The surface we want to cover is a greasy patch with a charged rim. One part is a strand, another is a helix carrying large aromatic side chains, and loops with positive charges lie alongside. It belongs to a SUKH-3 immunity protein from Micromonospora, one of a family of bacterial proteins best known for protecting cells against toxins. Our binder is a minibinder of 78 residues, and here are the two chains.

The target: MSAEPGVTDGAAERVRAVLAELPPVEVASVPEVLVLDGDEGPIGWAVVLPEGDIWIIRDSPRVLTHCSDVSVLVSFWAAVFDCEVGRPTVRR

The starting binder: MSEELSPIDALIEFRRGGKRVVDRIYFNPDAPIDEIVEELRRALRVAGASARLKIRTEDPEALEEIERELGVKIKLLR

Everything you'll hear about structure or binding is a computed prediction; nobody has measured any of it.

Now the patch in detail. The target's strand residues here include W55 and the run from V63 to C67. Its helices contribute V72, S75, F76, W77, A79, V80 and F81, and its loops bring R58, P61, R62 and S68. In the starting model, the binder's strand 2 hydrogen-bonds backbone to backbone with the target strand, through R24 to H66 and Y26 to L64. From strand 1, I12 rests against W77 and F14 against F76, while helix 1 sets A43, V46 and A47 against F76 and V80. Acidic E35 and E39, also on helix 1, pair with R62 and R58. We change residues from there, always starting from the best design so far, which I'll call the working design.

Round one makes two substitutions, F14V/V46L, one on strand 1 and one on helix 1. By the score, the result is far inferior to the working design, so we keep the original. Before the change, F14 covers F76, and V46 nestles among F76, A79 and V80. Afterwards the model can't place either new side chain with confidence. Valine is much smaller than phenylalanine, so a poorly filled space beside F76 is a reasonable suspicion, but the two changes came together and we can't divide the blame.

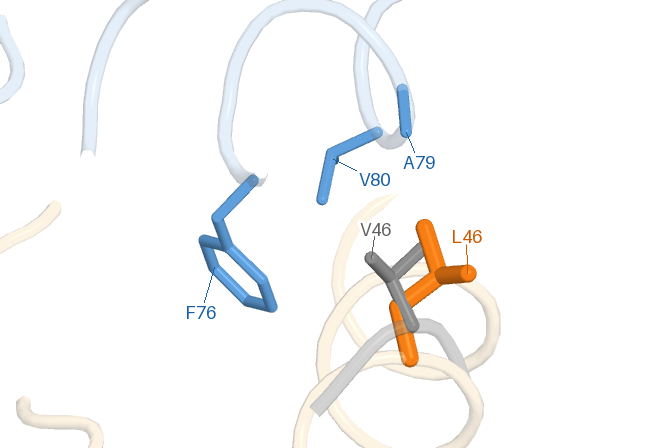
Close-up of V46L, with the old side chain in gray, the new one in orange and target residues F76, A79 and V80 in blue. Each close-up shows one of several predicted models, with close polar atoms joined by dashes; a bond that most other predictions lack is treated as absent in the text.

Round two is another pair, R16L/N28S, on strand 1 and in the loop after strand 2. This version is more likely to bind, by the model, and it becomes the working design. R16 had a hydrogen bond to the target's S75; L16 gives that up and lies against V72 instead. N28 had been bonded to the backbone of P61 and, through its own backbone, to R62; S28 keeps only a slight contact with R62. Elsewhere, the binder's K19 gains a salt bridge with D69, and D23 loses its contact with H66. A greasy leucine suits a greasy neighbor like V72, which may be part of the gain, but nothing here separates the two substitutions.

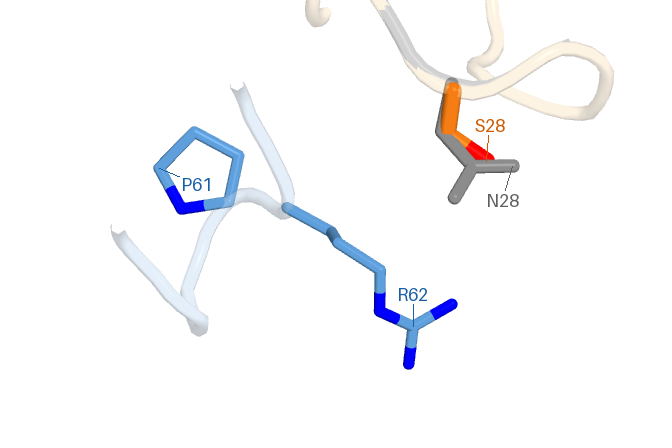
Close-up of N28S, with target residues P61 and R62.

Round three is a single substitution, F27L, on strand 2. The predicted effect is strongly negative, and the working design stands. What's striking is that both side chains touch the same target residue, V63, so the contacts alone don't explain the drop. Leucine is smaller than phenylalanine and has no aromatic ring, and my inference is that this spot needs the extra bulk.

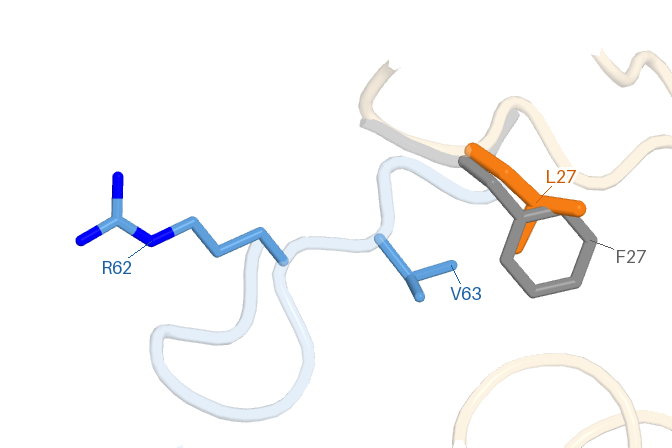
Close-up of F27L, with target residues R62 and V63.

Round four goes to the same stretch of strand 2 with Y26K/F27H. It is predicted to diminish binding sharply, and we don't carry it forward. Y26 had leaned on both W55 and L64; K26 keeps L64 and the backbone bond there but loses W55. H27 still touches V63. Two small gains appear, D23 against H66 and E35 against P61, and they evidently don't compensate. Both newcomers are more polar than what they replace, a likely poor match for this greasy strand, though the pair can't tell us which one costs more.

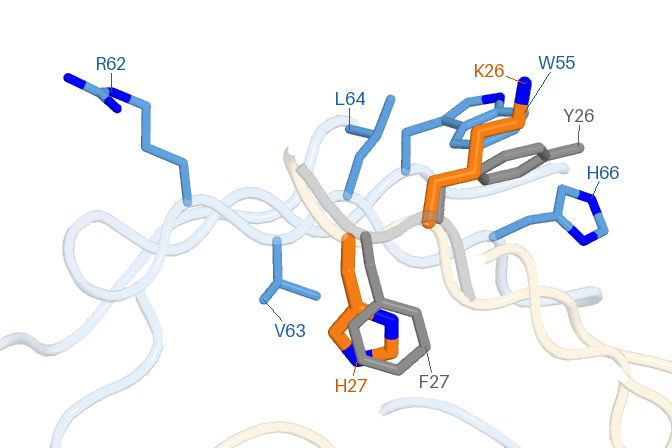
Close-up of Y26K and F27H, with target residues W55, R62, V63, L64 and H66.

In round five we stay on strand 2 and try R24I. The modelled interface deteriorates, plainly though not drastically, and R24 stays. The contact we know about here is made by the backbone, to the backbone of H66, and it survives the change. D23 even picks up H66 as a neighbor. So the contacts don't account for the loss. One possibility is that a greasy side chain is simply less welcome here than a polar one.

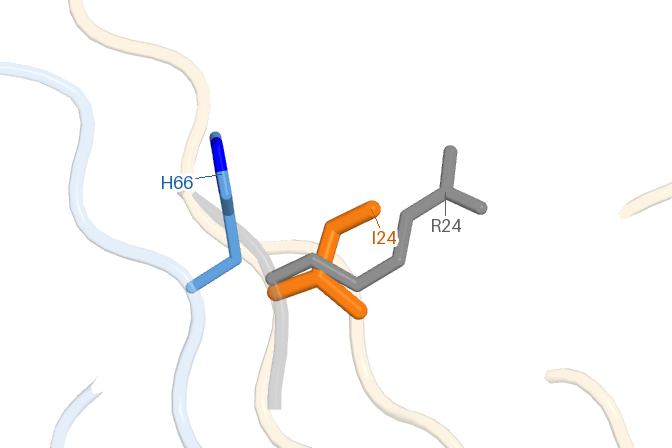
Close-up of R24I, with target residue H66.

Round six returns to position 26 with Y26L, this time alone. By the score it's about level with the working design, which we therefore leave unchanged. L26 preserves everything Y26 was doing: contact with W55 and L64, and the backbone bond to L64. In the loop, A31 and P32 now reach R62, and E35 forms a salt bridge with it. The likely reading is that a greasy side chain of good size is enough here, and the tyrosine's hydroxyl isn't essential.

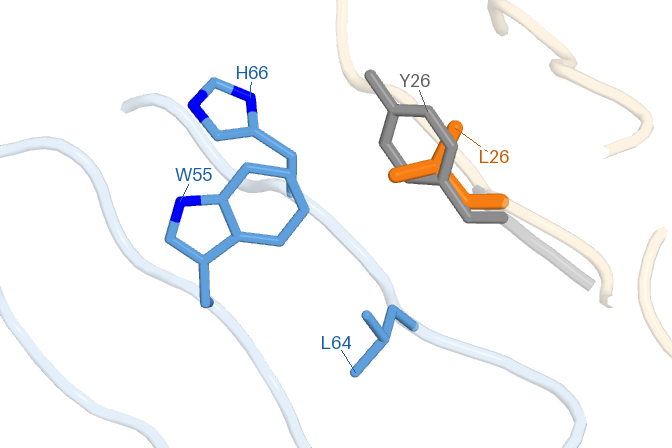
Close-up of Y26L, with target residues W55, L64 and H66.

For round seven we move to helix 1 and reverse a charge: E39R. The variant is much less likely to bind, by the model, and E39 remains. In the working design, E39 makes a salt bridge with the target's R58 and also touches P61. R39 sits near R58 with the same positive charge and finds F81 instead. Attraction has become repulsion, and that is the natural explanation.

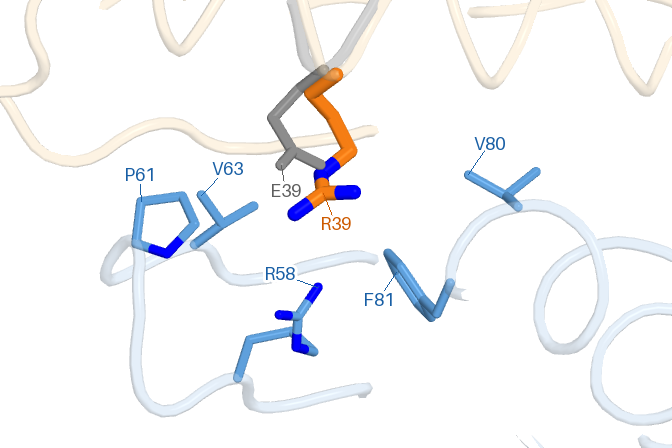
Close-up of E39R, with target residues R58, P61, V63, V80 and F81.

Round eight tests strand 1 with I12Y. This one is inferior by the score, and the isoleucine stays. I12 rests against W77, one of the big aromatic residues on the target's helix. Y12 keeps no steady contact with the target at all. Tyrosine is larger and carries a polar hydroxyl, so it may not fit the place that isoleucine fills.

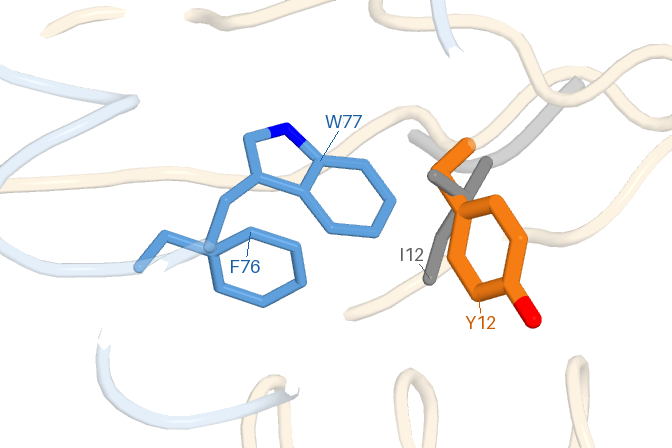
Close-up of I12Y, with target residues F76 and W77.

Round nine is back at position 39, now with a large aromatic: E39W. Binding is predicted to diminish a great deal, and again the working design is kept. W39 isn't short of contacts; it lies against R58, V63 and F81. But it has no negative charge, so the salt bridge to R58 is gone, and over on strand 1, I12 loses its hold on W77. Losing the charge pairing is the simplest explanation, and it agrees with what we saw for arginine.

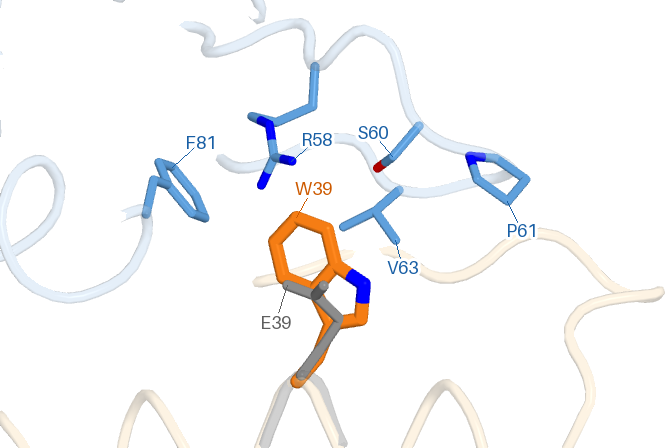
Close-up of E39W, with target residues R58, S60, P61, V63 and F81.

Round ten gives position 24 a small polar residue, R24S. The predicted effect is close to nil, so nothing is carried forward. The backbone bond to H66 holds, and D23 again touches H66. Those are the same contacts isoleucine showed, yet isoleucine scored worse. That hints that the side chain's polarity matters more here than its length, although the contacts themselves don't show why.

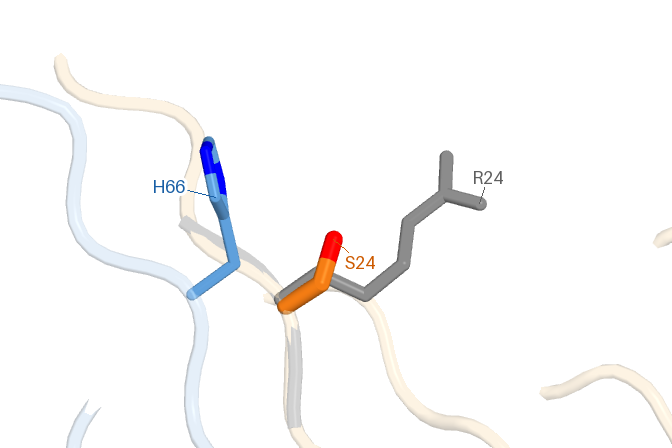
Close-up of R24S, with target residue H66.

Round eleven is a modest change at the start of strand 2, V21I. The modelled interface neither improves nor deteriorates to any real degree, and V21 stays. Valine touches V72 on the target, and so does isoleucine. The two side chains are alike in character and differ by a single carbon, so it makes sense that the model hardly distinguishes them.

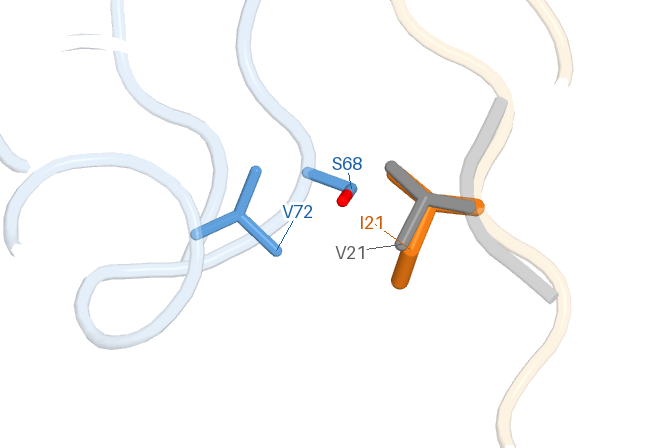
Close-up of V21I, with target residues S68 and V72.

Round twelve enlarges two neighbors on helix 1, R42W/A43L. By the model, this pair is far less likely to bind, and the working design holds its place. Look at the contacts, though, and you'd guess otherwise. W42 keeps the hydrogen bond to the backbone of V80 and adds contact with V80 itself, while L43 reaches F76 and W77 as well as V80. More contact, worse prediction. My inference is crowding: two larger side chains may not fit where the helix sits close to the target.

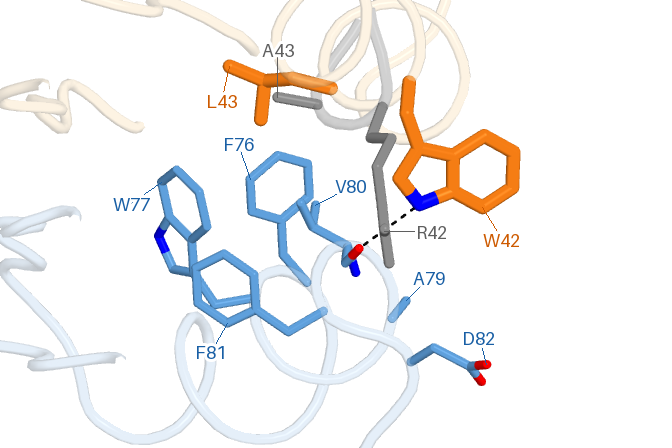
Close-up of R42W and A43L, with target residues F76, W77, A79, V80, F81 and D82.

Round thirteen pairs a substitution on strand 1 with one on strand 2, F14M/Y26W. Its predicted effect is negative, and we move on without it. M14 still covers F76, and L16 now touches F76 too. W26 keeps L64 and its backbone bond but, unlike tyrosine or leucine at that position, misses W55. That missing contact is a plausible cost, perhaps because tryptophan is too large to settle there, but F14M changed at the same time and may share the blame.

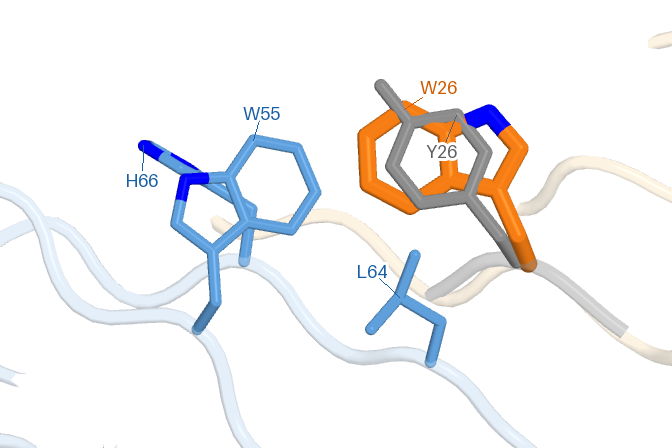
Close-up of Y26W, with target residues W55, L64 and H66.

Round fourteen replaces an acid on strand 2: D23Y. The score puts it far below the working design, so D23 is retained. This aspartate is busy. Its side chain hydrogen-bonds to the backbone of S68 and to W77, and it also lies against C67. Tyrosine can't be placed with confidence by the model, and none of those contacts can be relied on. A small, charged side chain has been exchanged for a bulky aromatic one, and the lost hydrogen bonds are the likeliest reason for the fall.

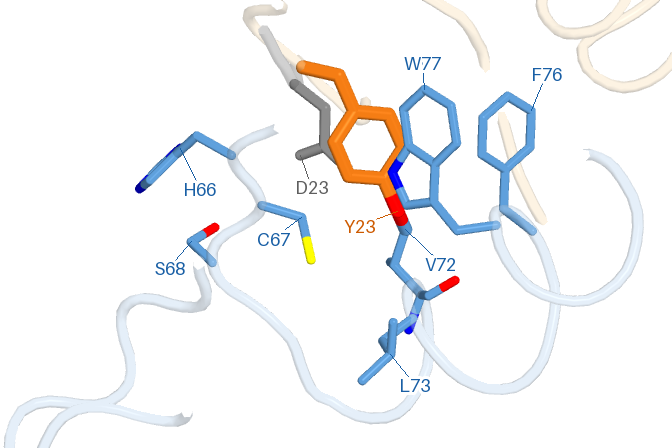
Close-up of D23Y, with target residues H66, C67, S68, V72, L73, F76 and W77.

Round fifteen takes A43L by itself. It is predicted to weaken binding, and alanine stays at 43. L43 trades the contact with V80 for F76 and W77, which sounds attractive on paper, so size is again my suspect. This also helps us read the earlier pair: A43L alone does less damage than A43L with R42W, which suggests that the tryptophan at 42 added a cost of its own.

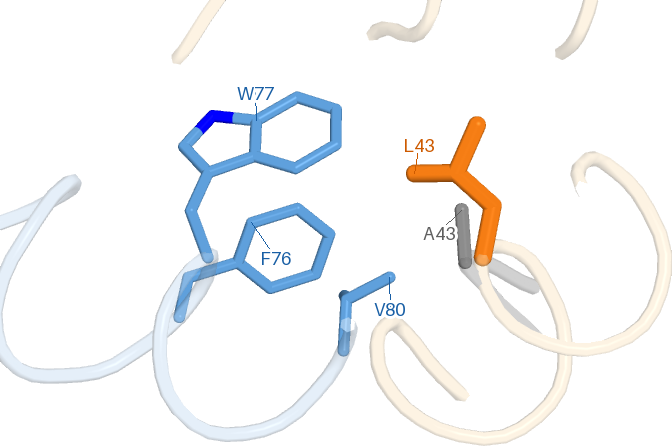
Close-up of A43L, with target residues F76, W77 and V80.

Round sixteen changes both acids on helix 1, E35D/E39K. The modelled interface deteriorates severely, and both glutamates are kept. In the working design, E35 has only a slight contact with P61, and the shorter D35 has no steady one. K39 brings a positive charge up to R58, just as arginine did, and touches F81. Like charges repel, so position 39 is the likelier source of trouble, though E35D was never tried alone.

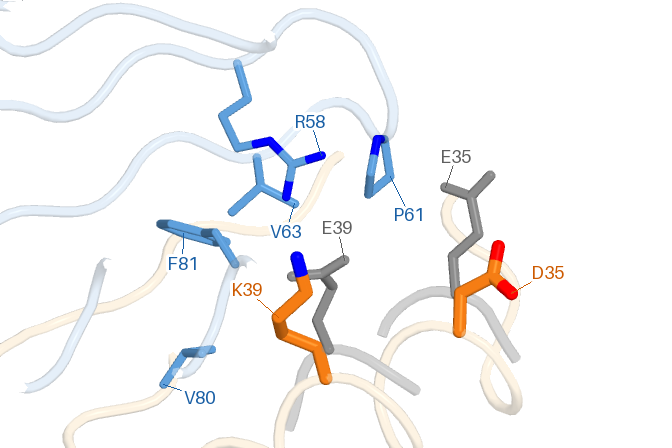
Close-up of E35D and E39K, with target residues R58, P61, V63, V80 and F81.

Round seventeen visits the loop between strand 2 and helix 1 with A31I. It is superior by the score, and the working design now carries I31. The alanine had no steady contact with the target; the isoleucine just reaches V63. A larger greasy side chain near a greasy valine is sensible chemistry, but so slight a touch may not explain the whole improvement.

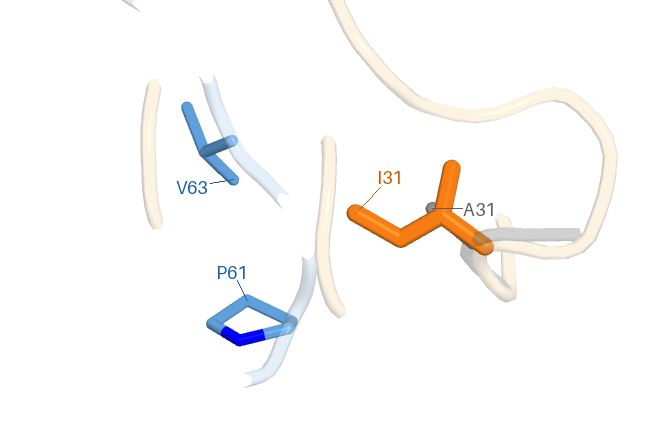
Close-up of A31I, with target residues P61 and V63.

Round eighteen combines F27L/E35R, on strand 2 and helix 1, in the design that now has I31. It is much inferior by the model, and neither substitution is kept. L27 touches V63 just as F27 did, and R35 lies against P61 more fully than E35 had. F27L alone was already this costly in round three, so it can account for the drop. What E35R does on its own, we can't say.

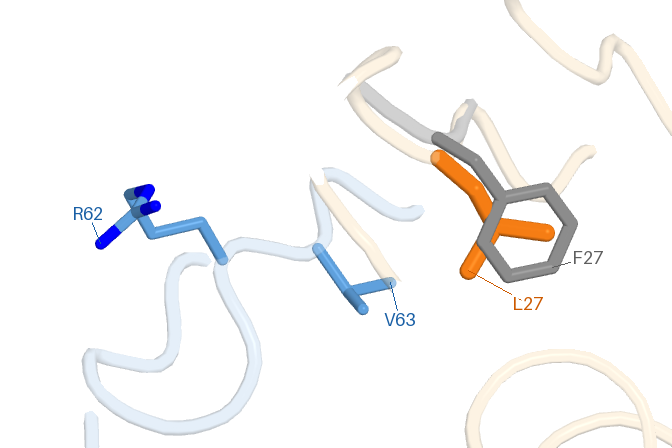
Close-up of F27L, with target residues R62 and V63.

So the best design of all is the one from round seventeen, the starting binder with R16L, N28S and A31I. By the score it is far superior to the start, and the model is confident about its interface.

The best design: MSEELSPIDALIEFRLGGKRVVDRIYFSPDIPIDEIVEELRRALRVAGASARLKIRTEDPEALEEIERELGVKIKLLR

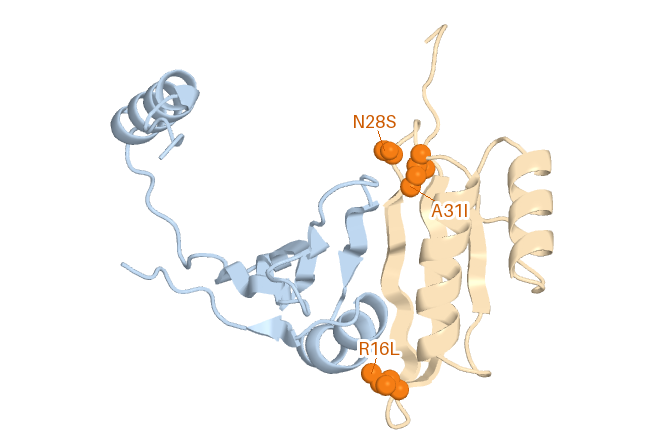
The whole final complex, with the target in pale blue, the binder in pale orange and the side chains that differ from the start as orange spheres.

What does this target want from a binder, then, as far as the predictions can tell us? First, a greasy strand 2. Position 27 favors phenylalanine: leucine alone is heavily penalized, and histidine fared badly in a pair. Position 26 accepts tyrosine or leucine, both of which reach W55 and L64; lysine and tryptophan lost W55, though each was tested alongside another change. Position 21 takes valine or isoleucine equally well against V72.

Second, the right charges. Position 39 favors an acid facing R58. Arginine and tryptophan both fail there on their own, and lysine fails in a pair, so contacts with F81 are no substitute for the salt bridge. Position 23 favors aspartate, for its hydrogen bonds to S68 and W77. At position 24 the backbone does the visible work, and the predictions prefer a polar arginine or serine to isoleucine.

Third, a careful fit against the target's helix. Isoleucine at 12 suits W77 better than tyrosine does. Alanine at 43 should stay small, even though leucine touches more, and tryptophan at 42 looks unwise. Phenylalanine at 14 and valine at 46 are best left alone, with the caution that neither was ever changed by itself.

Finally, the gains. Leucine at 16 and serine at 28 arrived together and share their credit, while isoleucine at 31 earned its own. The broad advice the predictions favor is to keep the greasy center well matched in size, keep an acid opposite R58, and not to mistake more contact for better binding.